The target is the hypersensitive response-inducing protein from Pleosporineae.

Target sequence: MQFFTTASLFAAAVASAAVMPRQETYTVFDVTNFSAECLSHGGACIYSFNVVQHNNGEFIPTECDNSVRGDGVLPALSNGQCKDSSRTFNVTKNADGTYTLSVTQPVTPSSDEEGSHTITADQIELNEDDQQVYVGPKNFTLQSAPSTISK

Starting minibinder sequence: SALVRELGGLGEQYFNQVPNPEFQRLRREYIRLIRELDRAQRRSRRERRRAARAAIRALRRMREVLRRTGGLSRRQRRIFEVLFEFAIEDLEAV

All structures and binding outcomes here are computed predictions, not measurements.

What happens if the starting binder, our first reference, takes the edits Gln13 to Tyr and Asp90 to Thr? Gln13, in helix 1, lies against the target's His41 and hydrogen bonds to it, while Asp90, in helix 4, forms a salt bridge with the target's Arg69. Predicted binding is greatly reduced. No reliable bound structure emerges, and neither edit can be blamed alone.

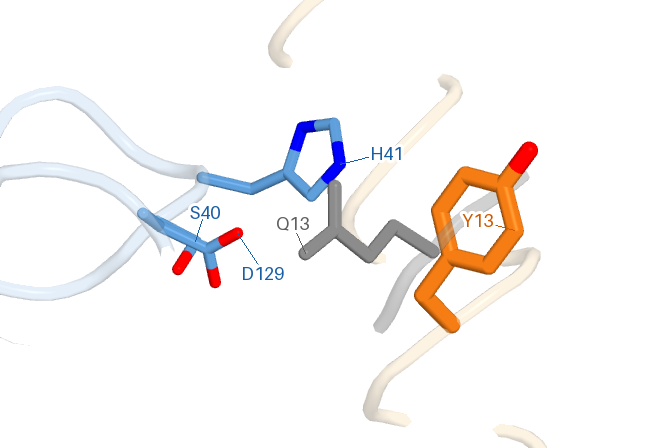
Gln13 to Tyr near the target's Ser40, His41 and Asp129, with the old side chain gray, the new one orange and target residues blue. Dashes in these pictures mark polar contacts in a single prediction; the text goes by what most predictions agree on, which may be fewer bonds.

How does the binder respond to Gly9 to Glu with Val82 to Trp? Gly9, in helix 1, only grazes the target's His41, and Val82, in helix 4, rests on the target's Ile46 and Ser67. This trial scores far below the reference, with no dependable placement on the target. Tryptophan may be too large for valine's space, though the glutamate could also be responsible.

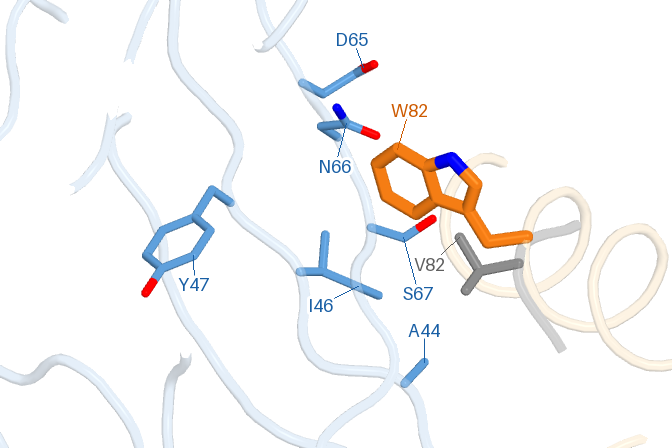
Val82 to Trp, with target residues including Ile46, Asp65 and Ser67.

What about Glu6 to Val alone? This helix 1 glutamate hydrogen bonds to the target's His41 and to the backbone of its Gly42. The edit is predicted to be damaging. Valine hardly reaches His41, and the binder's Phe86 loses contact with the target's Gly43. The likely cost is the lost hydrogen bonding, which a short nonpolar side chain cannot supply.

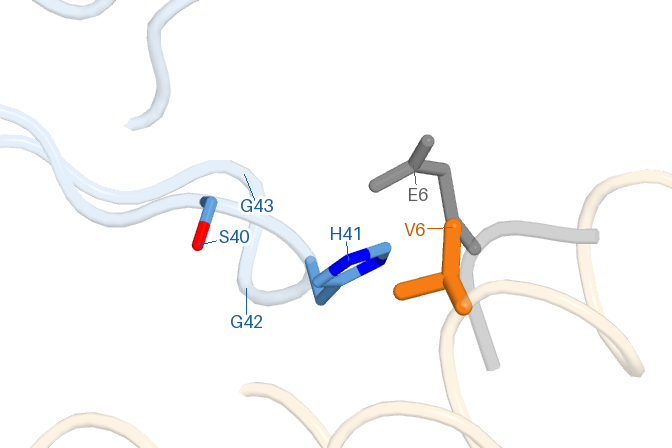
Glu6 to Val beside the target loop from Ser40 to Gly43.

What does Phe86 to Trp do in helix 4? The phenylalanine lies across the target's Gly43, Ala44, Ser67, Val68 and Arg69, and its backbone hydrogen bonds to Arg69. The design scores below the reference. Tryptophan keeps most of that packing but loses Gly43 and the hydrogen bond. The binder's Arg78 and Val82 also give up packing on the target's Ile46, suggesting that the larger ring shifts the helix.

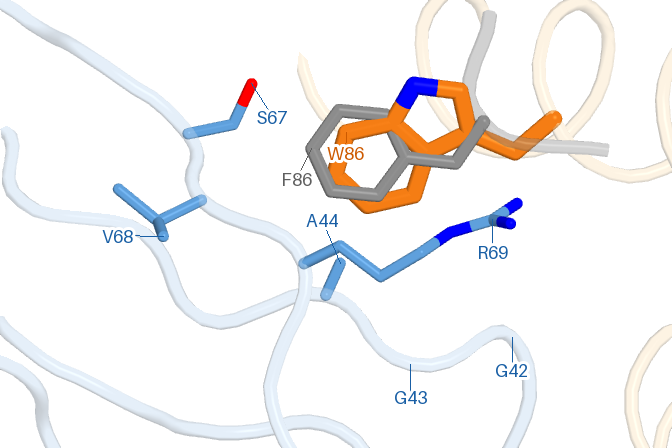
Phe86 to Trp, with target residues including Gly43, Ala44, Val68 and Arg69.

How does Ile79 to Trp fare? This helix 4 isoleucine touches the target's hydrophobic Leu39 and Ile46. Predicted binding is reduced. Tryptophan retains both contacts and adds packing and a hydrogen bond with the target's Glu37, while the binder's Phe86 leaves the target's Gly43. The contacts do not clearly explain the decline, though the added bulk may disturb the fit.

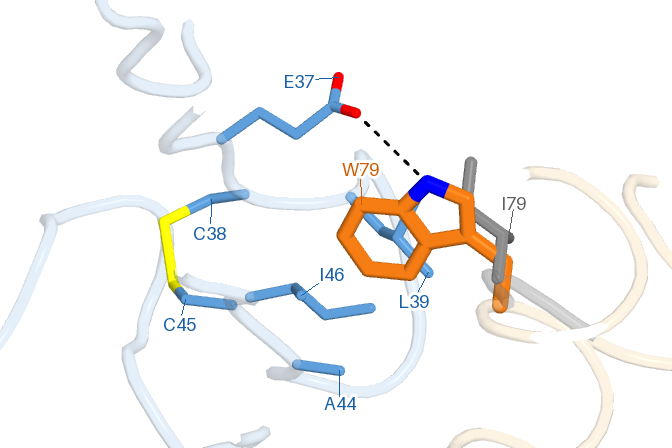
Ile79 to Trp, with target residues including Glu37, Leu39 and Ile46.

What follows from Tyr14 to Leu in helix 1? The tyrosine leans on the target's His41 and hydrogen bonds to the backbone of its Ser40. This edit is predicted to be damaging. Leucine still touches His41 but has no hydroxyl for the hydrogen bond, which may account for part of the loss. The binder's Arg78 also stops packing against the target's Ser48.

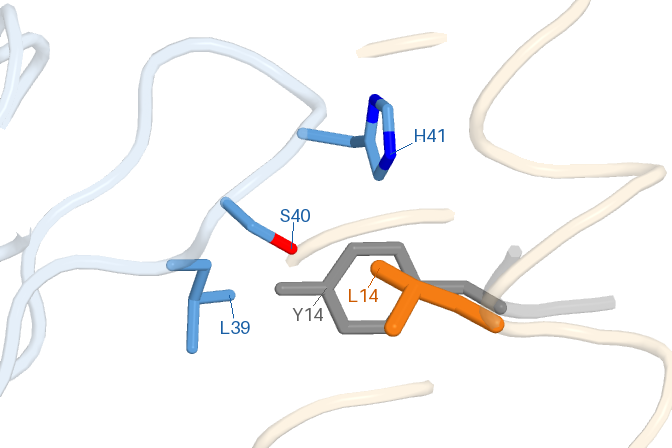
Tyr14 to Leu beside the target's Leu39, Ser40 and His41.

And Gln13 to Asp? The reference is still the starting design, where this glutamine both packs against and hydrogen bonds to the target's His41. The trial scores above the reference and takes its place. Aspartate keeps both interactions, although the binder's Phe86 loses the target's Gly43. A negative charge may suit the histidine in this setting, but no added contact explains the gain.

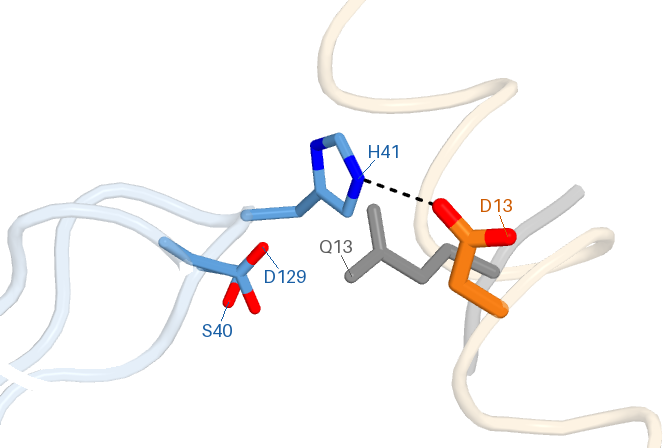
Gln13 to Asp near the target's Ser40, His41 and Asp129.

With Asp13 carried forward, what comes of Gly9 to Leu plus Asp90 to Ala? The glycine just brushes the target's His41, and Asp90 pairs with the target's Arg69. Predicted binding is sharply reduced, and the bound arrangement is too uncertain to read. Alanine cannot form the salt bridge, and leucine may crowd the target loop, but neither position is tested alone.

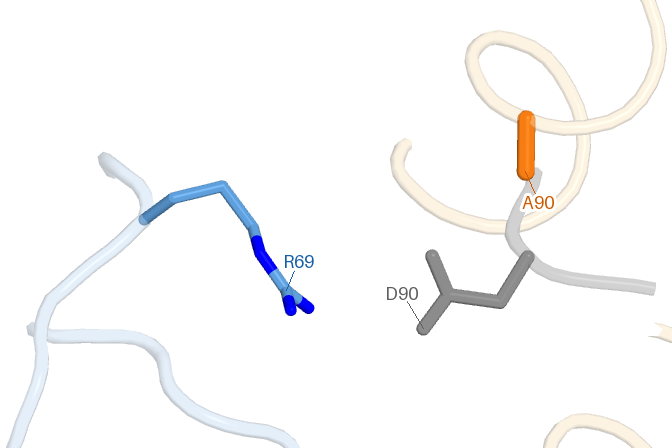
Asp90 to Ala beside the target's Arg69.

What is the effect of Leu10 to Thr? In the reference, this helix 1 leucine sits against the target's His41. The edit is predicted to be severely damaging. Threonine makes no lasting target contact. The binder's Glu6 loses its bond to the target's Gly42, and the binder's Arg74 loses a salt bridge to the target's Glu63. A small polar residue probably cannot replace the hydrophobic surface that seats the histidine.

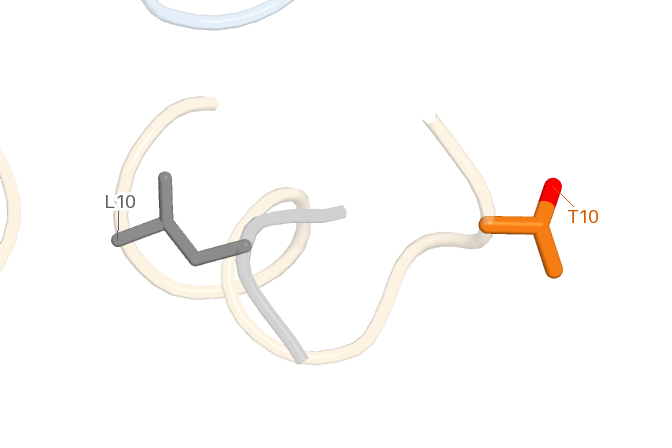
Leu10 to Thr, with the old binder laid onto the new pose and no target residue close enough to draw.

How does Arg43 to Leu play out? This binder arginine lies in helix 2 and has no consistent contact with the target. The design scores below the reference. Leucine makes no such contact either, and the binder's Phe86 actually regains the target's Gly43, so the interface contacts leave this result unexplained.

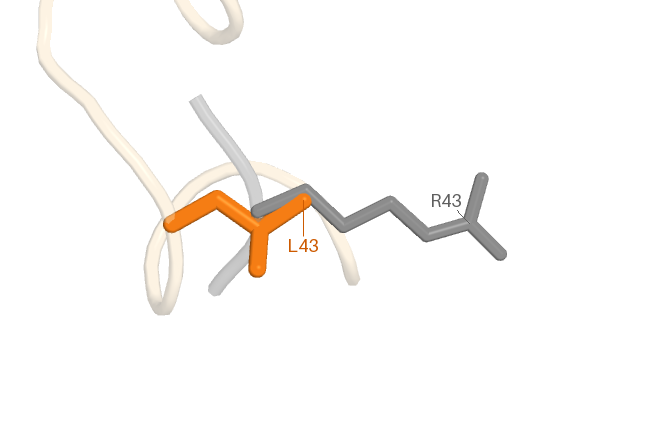
Arg43 to Leu on the binder, with no target residue near enough to show.

What if Tyr14 to His is combined with Phe86 to Gln? Tyr14 engages the target's Ser40 backbone and His41, while Phe86 covers the target's Ala44, Ser67, Val68 and Arg69. The pair scores far below the reference. His14 keeps the tyrosine's contacts and adds a hydrogen bond to Ser40. Gln86 touches Ala44 and bonds to Arg69 but lets go of Ser67 and Val68. Lost aromatic packing is a plausible cause, though the two edits cannot be separated.

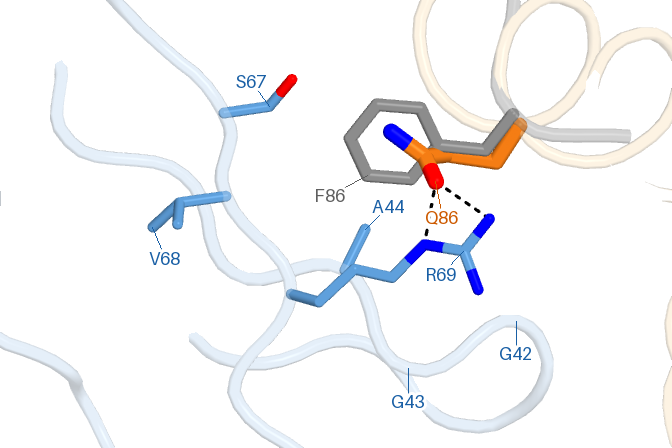
Phe86 to Gln, with target residues including Ala44, Ser67, Val68 and Arg69.

Where does Arg78 to Tyr lead? In the reference, this helix 4 arginine lies along the target's Ile46, Ser48 and Asp65, with a hydrogen bond to Ser48 and a salt bridge to Asp65. The edit is predicted to be advantageous and joins Asp13 in the new reference. Tyrosine rests on the target's Ile46, Asp65, Asn66 and Ser67, bonding to the backbone of the latter two.

Nearby, the binder's Arg74 picks up the target's Asp65 and Phe49 backbone, and the binder's Arg75 bonds to the target's Ser35. A flat ring tipped with a hydroxyl seems to suit this strand, while a neighboring arginine takes over the charge pairing.

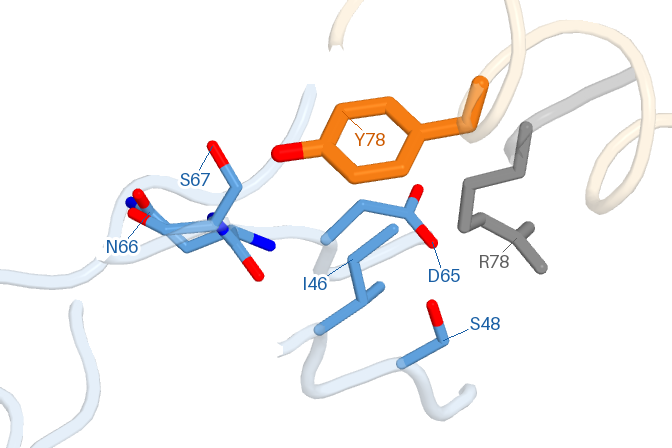
Arg78 to Tyr among the target's Ile46, Ser48, Asp65, Asn66 and Ser67.

How does Leu10 to Thr behave with Tyr78 in place? The leucine now touches the target's Gly42 as well as His41. Predicted binding is again greatly reduced. Threonine holds no stable contact, the binder's Asp13 loses His41, and the binder's Glu6 trades its Gly42 bond for packing against His41. Leucine apparently helps position the loop for its polar neighbors.

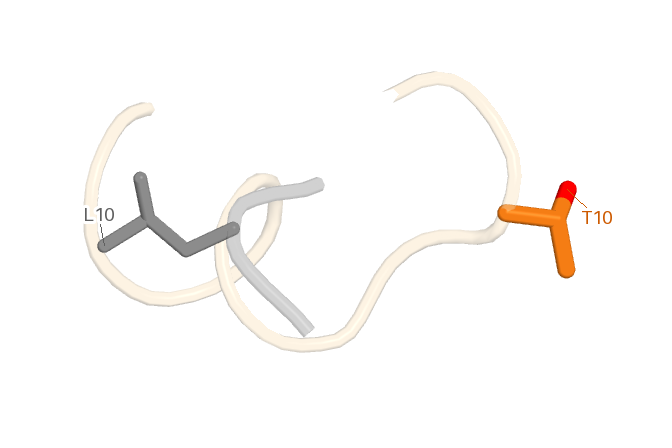
Leu10 to Thr, with the old binder overlaid on the new pose and no target residue within drawing range.

What does Leu83 to Lys bring? This helix 4 leucine meets the target's Leu39. The edit is predicted to be highly damaging, and no trustworthy complex results. Placing a charged side chain against a hydrophobic one probably costs it contact with water while offering little in return.

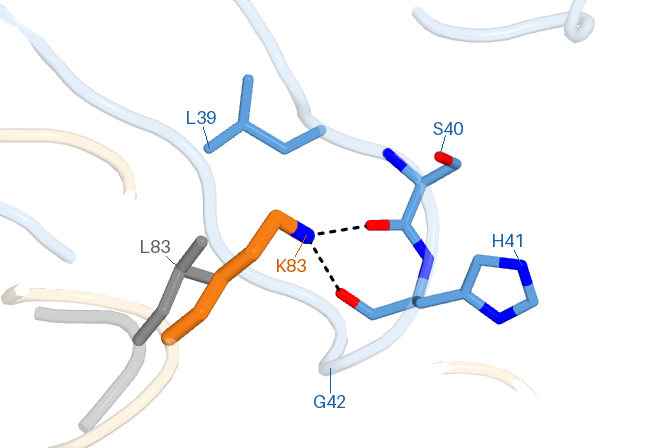
Leu83 to Lys beside the target's Leu39, Ser40, His41 and Gly42.

And Leu83 to Phe, replacing that same partner of the target's Leu39 with an aromatic ring? This trial also scores far below the reference. Phenylalanine still touches Leu39, but the binder's Arg74 loses its bond to the backbone of the target's Phe49. That change hardly explains so large a drop. Together, the two trials suggest that leucine's shape matters as well as its hydrophobicity.

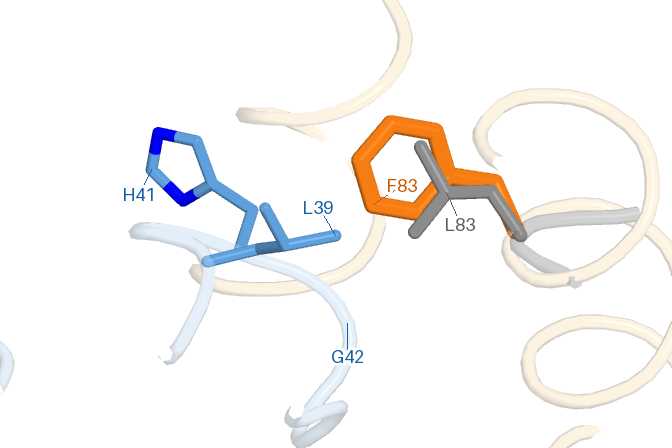
Leu83 to Phe beside the target's Leu39, His41 and Gly42.

What results from Asp13 to Gln together with Phe80 to Leu? Asp13 touches and hydrogen bonds to the target's His41, while Phe80, in helix 4, has no persistent target contact. Predicted binding is improved, and both edits are kept. Gln13 holds His41 as aspartate does, and Leu80 stays out of the interface. The binder's Glu6 gains packing against His41, while its Tyr78 loses packing against the target's Ser67. Leu80 might adjust how the helices settle, but the contacts offer no clear explanation, and neither edit can take sole credit.

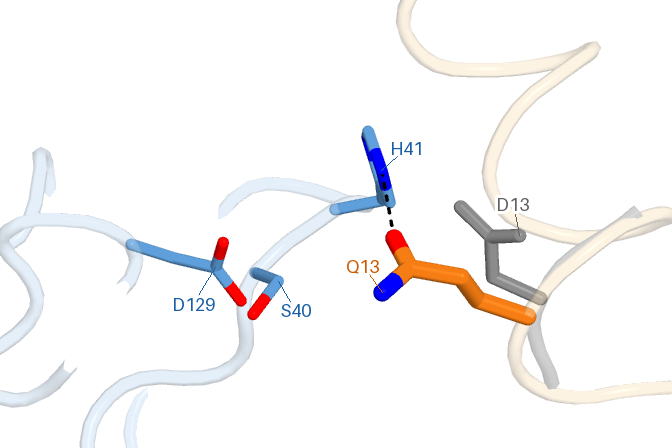
Asp13 to Gln near the target's Ser40, His41 and Asp129.

This design is the best overall, scoring far above the start with a confidently predicted interface. Since position 13 is glutamine again, it differs from the start only by Arg78 to Tyr and Phe80 to Leu.

Final sequence: SALVRELGGLGEQYFNQVPNPEFQRLRREYIRLIRELDRAQRRSRRERRRAARAAIRALRRMREVLRRTGGLSRRQRYILEVLFEFAIEDLEAV

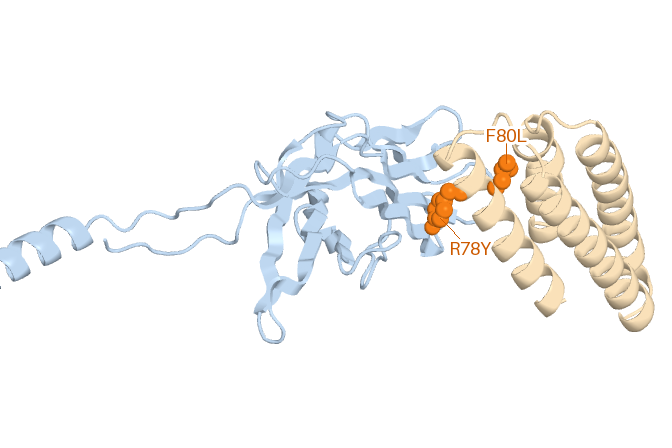
The final complex, with the target pale blue, the binder pale orange and the changed side chains, Tyr78 and Leu80, as orange spheres.

The predictions favor a binder that surrounds the target's His41 loop with helix 1 and lays helix 4 across the adjoining strands. On helix 1, they favor hydrophobic Leu10 flanked by hydrogen-bonding side chains: Glu6, Tyr14 and either glutamine or aspartate at position 13.

On helix 4, they favor aliphatic Ile79, Val82 and Leu83 over the target's Leu39 and Ile46, with Tyr78 reaching the strand backbone and Phe86 covering the patch around the target's Ala44 and Val68. Complementary charges frame this core, though none is tested alone: the binder's Arg74 and Arg75 face the target's Glu63, Asp65 and Glu37, and its Glu89 and Asp90 face the target's Arg69.

The predictions disfavor larger aromatic side chains at binder positions 79, 83 and 86, lysine at 83, threonine at 10, and nonpolar replacements that remove the hydrogen bonds at 6 and 14.